A minibinder and its variants against a putative Pseudonocardiaceae sigma factor

The target was a putative RNA polymerase sigma factor from Pseudonocardiaceae. Its binding site was mostly helical, combining aromatic, aliphatic and charged side chains from the N-terminal and C-terminal parts of the chain.

Target sequence: MRDLVALAAGGDQDAWRELVRRYSDLVWAVARAHRLQRADAADVSQLTWVRLAENIGRLREPDRVGAWLATTARRESLRVLGERGRETVTDRWAEWVDGDETWRPEEVALRGERDDLLWRAFAGLRERCRNLLALQSFAPELTYVELSGVLGLSGSAVSKTRGRCLEALRRRLVLLGVPGEAA

Starting binder, 93 residues in four helices: SKKDKKDKKRMKILAKQLAKYLENPEKMDDIDQQIALMIAMALLRRKKRNKKINDKELRKEMFELFLKLIMFLAKNNPEFEKKFLKRLRKVIK

All structures and binding outcomes here were computed, and none was measured. Each design was made from, and compared with, the current lead, initially the starting binder.

1. The binder bearing A42M was predicted to engage the target about as tightly as the current lead. On helix 2, alanine touched target Ala53 and Glu54, whereas the longer methionine met only Ala53. The extra bulk found no new partner, and alanine stayed.

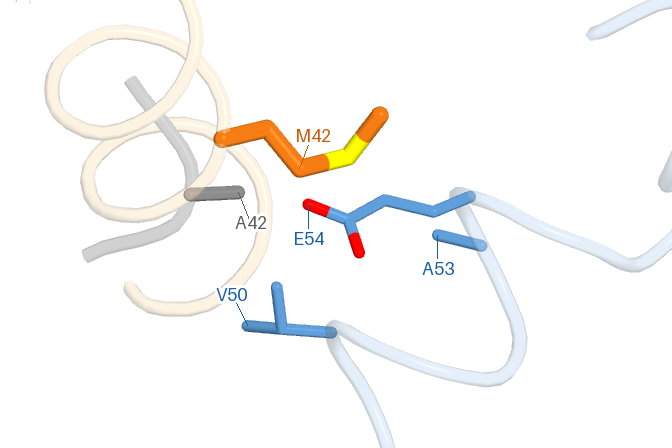
A42M beside target Val50, Ala53 and Glu54, with the old side chain gray, the new one orange and target residues blue. Each close-up shows one of several predicted models, with close polar atoms joined by dashes; the text counts only contacts that most of the models share.

2. The F84V change seemed to hurt predicted binding badly. The helix 4 phenylalanine lay against target Trp119, Phe122, Ala134, Ser137 and Phe138. Valine reached only Trp119 and Phe138, and the binder shifted position. Possibly it neither filled the space nor offered a polar interaction in exchange.

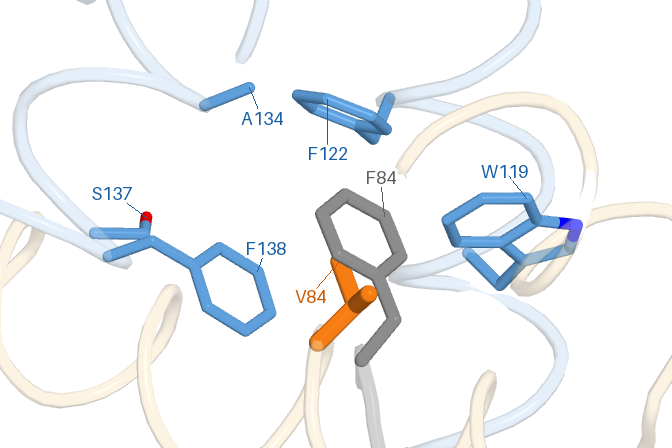
F84V among target Trp119, Phe122, Ala134, Ser137 and Phe138.

3. With I35V, binding was expected to be poorer. Isoleucine on helix 2 spanned target Trp16, Arg17 and Val20, while valine, one carbon smaller, kept only Trp16. The reduced packing may have mattered in this background.

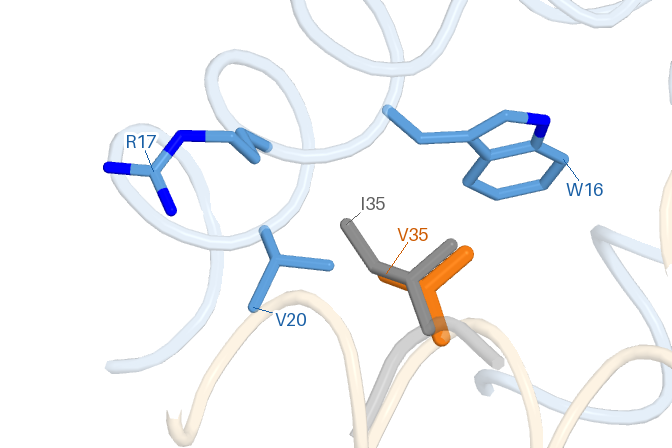
I35V beside target Trp16, Arg17 and Val20.

4. The binder bearing M71Q+R89V+V91Y matched the current lead in modelled affinity. Glutamine on helix 3 lost methionine's packing against target Phe122. On helix 4, valine exchanged a salt bridge to target Asp115 for contact with Trp93 and Val97, while tyrosine hydrogen-bonded to the backbone of target Gln136, replacing a bond to Arg162. Gains and losses may have cancelled, and the mutations were not kept.

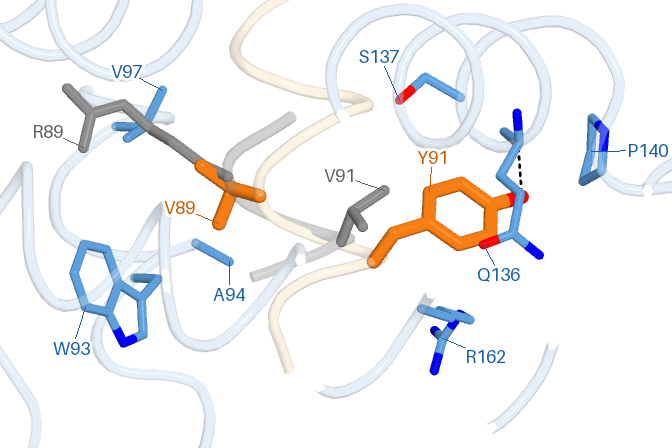
V91Y and R89V near target Trp93, Val97, Gln136, Ser137 and Arg162.

5. The K83N change seemed to do little to predicted binding. Lysine on helix 4 made a salt bridge with target Asp43 and a hydrogen bond to Gln46. Asparagine only grazed target Asp43 and Phe138, suggesting that those polar links were dispensable.

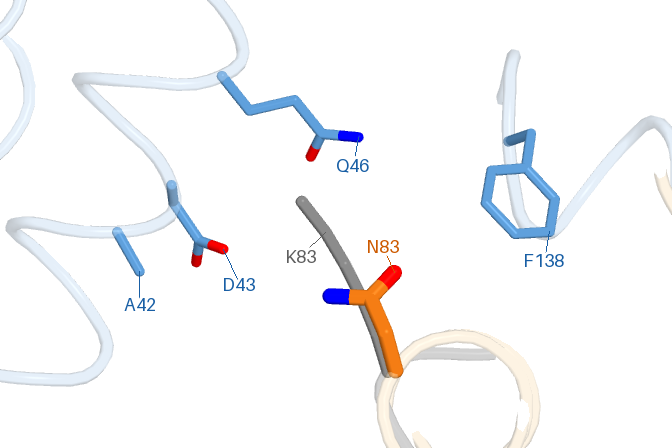
K83N near target Asp43, Gln46 and Phe138.

6. With R89Q, binding was expected to be comparable. Glutamine gave up the salt bridge to target Asp115 but still rested on Leu118. As in design 4, this charge pair appeared unnecessary.

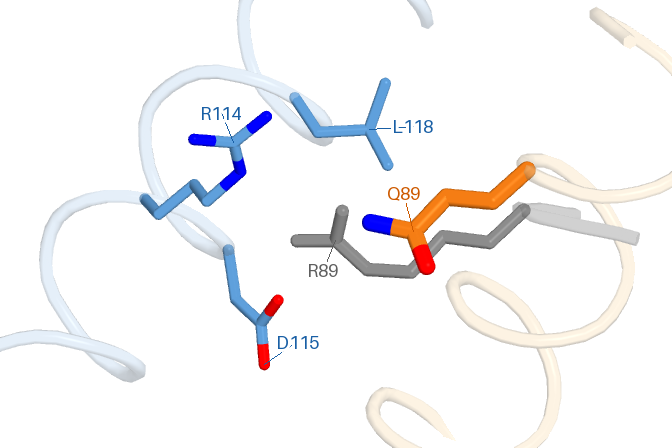
R89Q beside target Arg114, Asp115 and Leu118.

7. The binder bearing L85F was computed to hold the target about as tightly as the current lead, still the starting binder. Both side chains reached from helix 4 to target Asp115, Leu118 and Trp119, so leucine apparently covered this patch adequately.

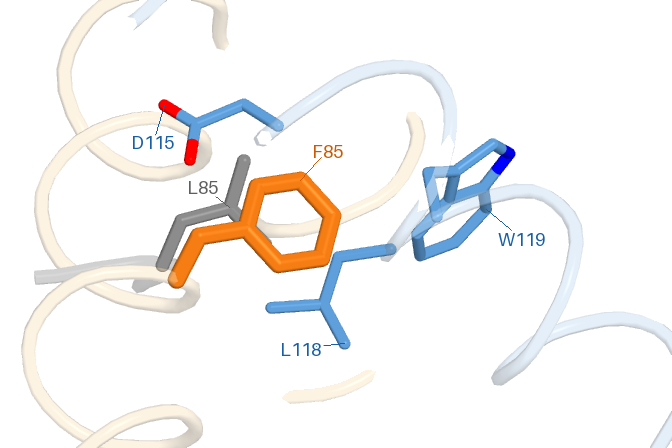
L85F beside target Asp115, Leu118 and Trp119.

8. The E81R change seemed to help predicted binding, and this design became the current lead. Glutamate on helix 4 scarcely reached target Trp119, whereas arginine lay against it. A flat, positive guanidinium group suits an electron-rich indole ring, which may explain the gain. Binder Lys93 also formed a salt bridge with target Asp98.

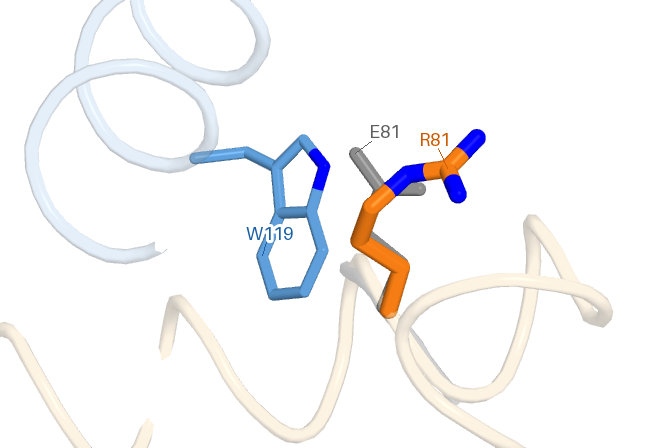
E81R beside target Trp119.

9. With K48R, binding was expected to be similar. The helix 2 lysine only brushed target Glu146, while arginine formed a salt bridge with Glu141. The pairing of binder Lys93 with target Asp98 disappeared, perhaps offsetting it.

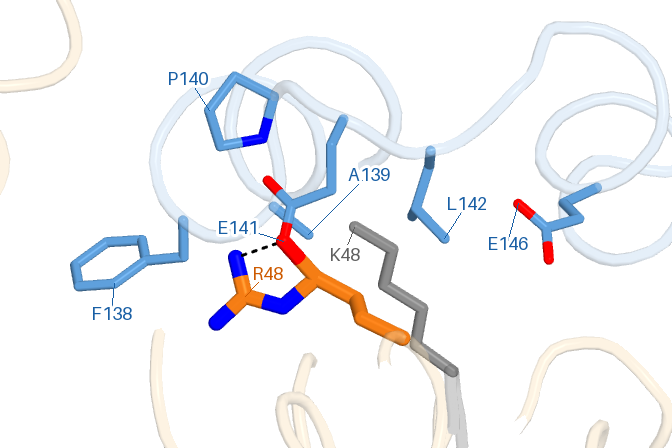
K48R near target Phe138, Glu141, Leu142 and Glu146.

10. The binder bearing I35V, now alongside E81R, was predicted to bind about as tightly as the current lead. Valine again kept target Trp16 and lost Arg17 and Val20. The contacts did not explain why this cost less than in design 3.

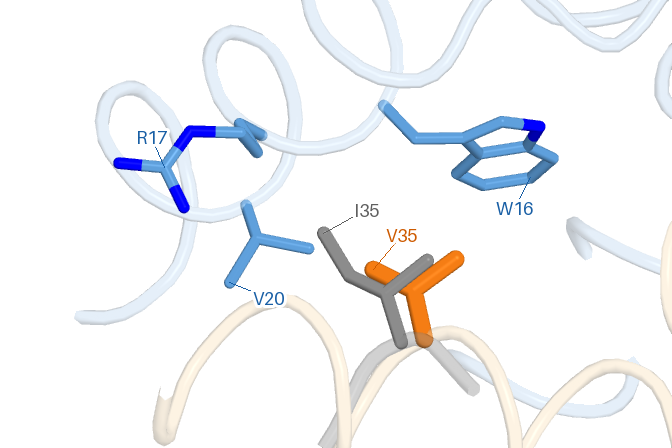
I35V with target Trp16, Arg17 and Val20.

11. The I35L change seemed neutral for modelled binding. Leucine, the same size as isoleucine but branched differently, retained target Trp16 and Arg17 while missing Val20. That last contact appeared optional, though isoleucine stayed.

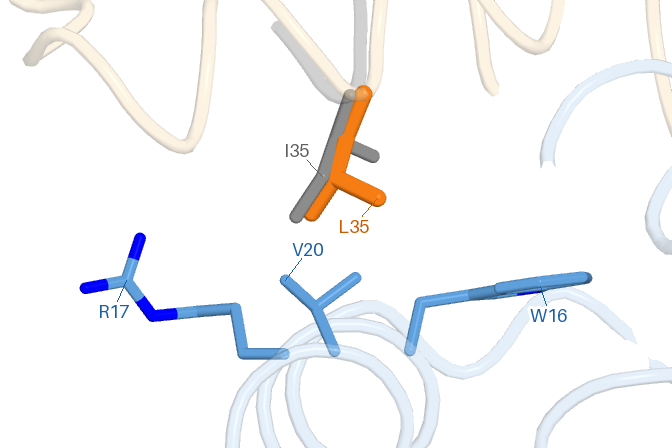
I35L beside target Trp16, Arg17 and Val20.

12. With F63I, binding was expected to be better, and the mutation joined the current lead. Phenylalanine on helix 3 touched target Leu135 and Val150; isoleucine kept both and added Leu142 and Glu146. Its branched shape probably fitted this largely aliphatic patch more closely. Binder Lys47 and Arg49 also gained salt bridges to target Glu146 and Glu54, respectively.

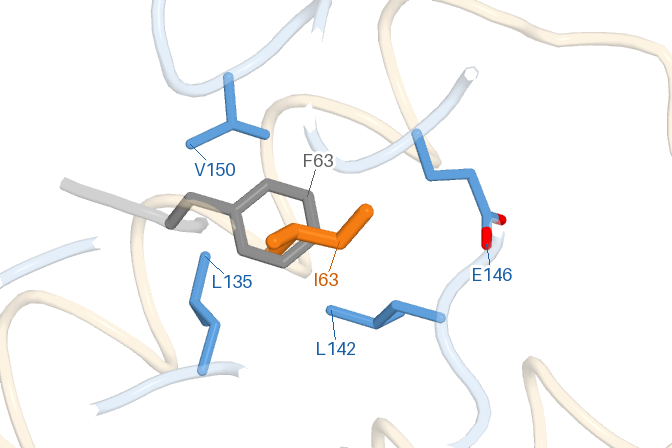
F63I among target Leu135, Leu142, Glu146 and Val150.

13. The R46I+F66V+F84E change seemed to help predicted binding, and all three mutations were carried forward. On helix 2, isoleucine kept packing against target Glu54, losing a backbone hydrogen bond but removing a positive charge near target Arg58, which now paired with binder Asp7. Valine on helix 3 preserved contact with target Phe138. Binder Glu84 traded extensive nonpolar packing for a hydrogen bond to target Ser137. Relieved repulsion may have contributed, but no mutation could be credited alone.

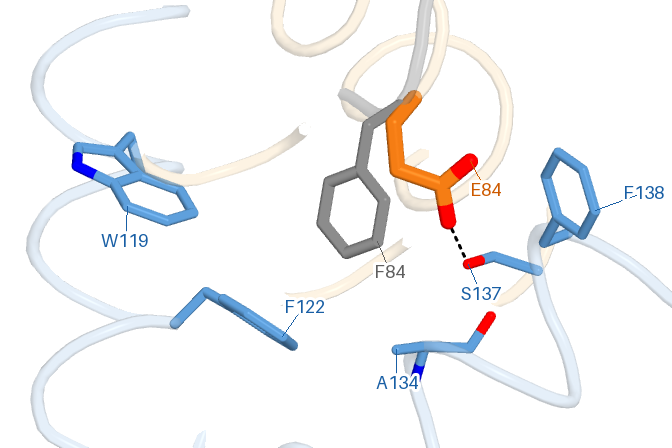
F84E among target Trp119, Phe122, Ala134, Ser137 and Phe138.

14. The binder bearing I13K+E64K+L67A was predicted to engage the target far less tightly than the current lead. On helix 1, lysine lost isoleucine's contact with target Gly10. On helix 3, binder Lys64 still met target Val150, and binder Ala67 still met target Asn131 and Leu135. However, the binder moved and its Asp7 lost target Arg58. Removing two hydrophobic side chains may have unsettled the arrangement, though their effects were not separated from the charge reversal.

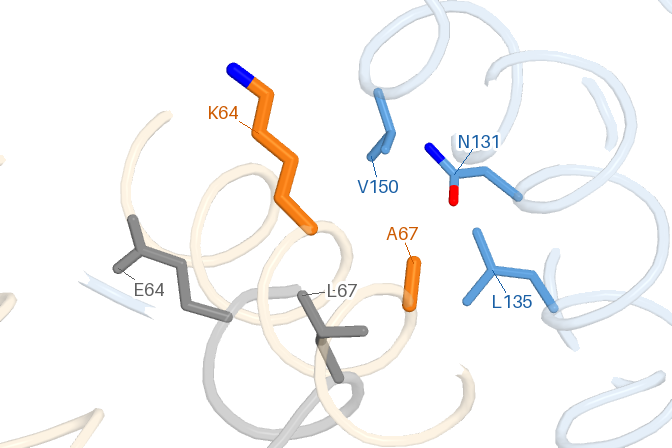
L67A and E64K near target Asn131, Leu135 and Val150, with the old binder laid onto the new pose.

15. With M38F, binding was expected to be comparable. Methionine on helix 2 touched target Trp16, Trp49, Val50 and Ala53. Phenylalanine kept Trp49 and Val50 and exchanged the others for Gln46, apparently an even trade.

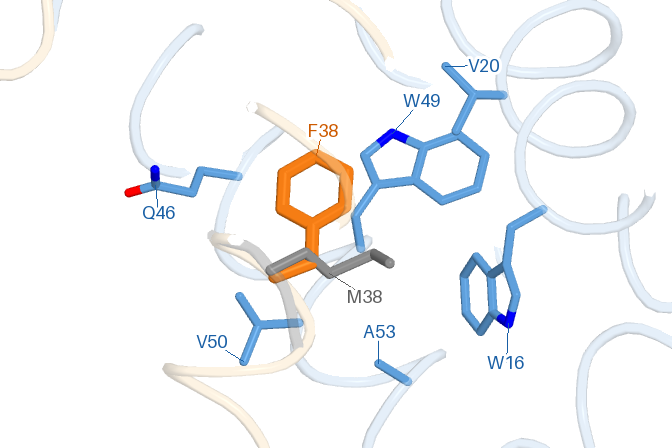
M38F among target Trp16, Gln46, Trp49, Val50 and Ala53.

16. The R10S+I63W+M71Y change seemed to hurt computed binding. Serine on helix 1 lost arginine's contacts with target Ala9 and Glu54, and tryptophan lacked isoleucine's contact with target Glu146. Tyrosine added hydrogen bonds to target Arg130 and Asn131, but these apparently could not compensate.

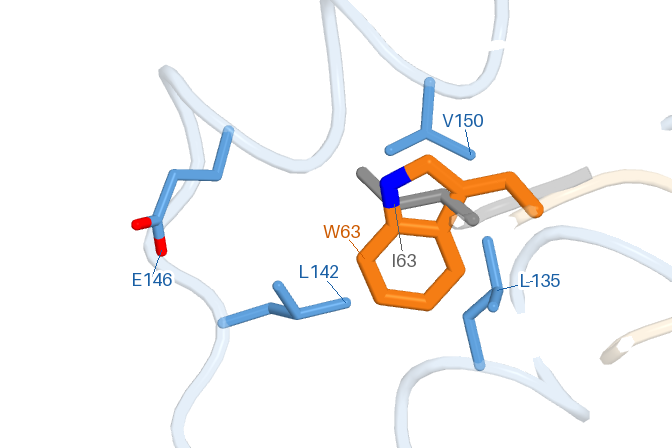
I63W among target Leu135, Leu142, Glu146 and Val150.

17. The binder bearing Q17M+I31R+R45H was modelled as binding less tightly than the current lead. Binder Gln17 on helix 1 had touched target Gly11; on helix 2, Ile31 had grazed target Arg17 and Val20, and Arg45 had paired with target Glu54. None of the replacements held a consistent contact. The lost salt bridge was one plausible cause, since histidine is shorter and mostly uncharged.

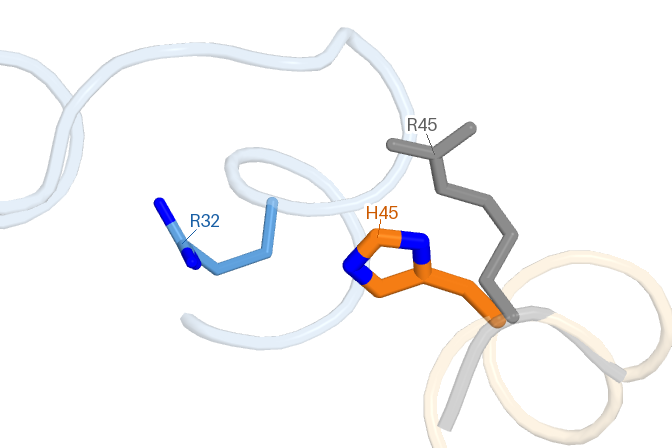
R45H with target Arg32, with the old binder laid onto the new pose.

18. With L44K+R45K+R59E, binding was expected to be far poorer. On helix 2, Lys44 lost leucine's packing against target Phe138 and Ala139, and binder Lys45 paired with target Asp98 instead of Glu54. On helix 3, Glu59 brought a negative charge near target Glu146. Lost packing and added repulsion may both have contributed.

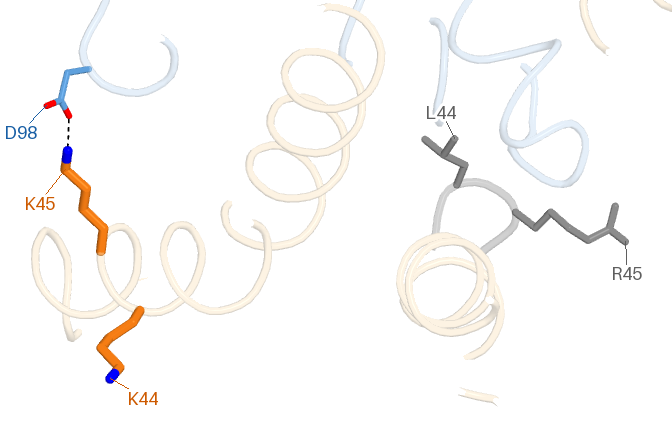
R45K and L44K with target Asp98, with the old binder laid onto the new pose.

The best overall was design 13, carrying R46I+F63I+F66V+E81R+F84E. It was predicted to bind far better than the starting binder, with a confidently modelled interface.

Final sequence: SKKDKKDKKRMKILAKQLAKYLENPEKMDDIDQQIALMIAMALLRIKKRNKKINDKELRKEMIELVLKLIMFLAKNNPEFRKKELKRLRKVIK

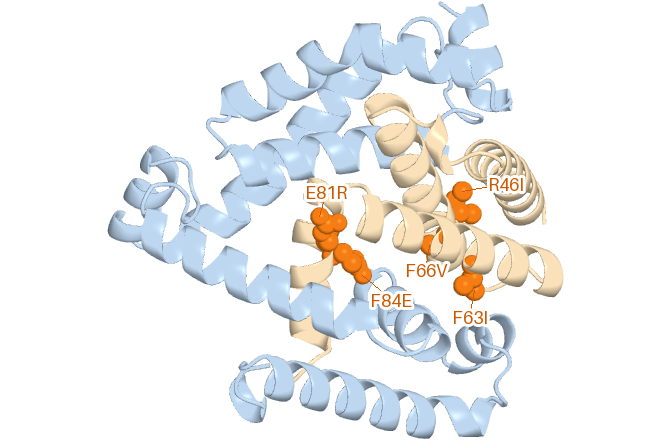
The final complex, with the target pale blue, the binder pale orange and side chains that differ from the start as orange spheres.

The predictions favored a binder with arginine at position 81 against target Trp119 and a branched aliphatic residue at 63 against target Leu135, Leu142 and Val150, each supported by a single mutation. Binder Ile46, Val66 and Glu84 were favored as a set. Isoleucine at 35 covered the patch around target Trp16 most fully, while binder positions 38, 42, 48, 83, 85 and 89 tolerated the substitutions tried without benefit.

The predictions disfavored valine at binder position 84 in the starting background. Less certainly, because the mutations came in groups, they favored keeping hydrophobic side chains at binder positions 13, 44 and 67 and arginines at 10 and 45, and avoiding like charges near target Arg58 and Glu146.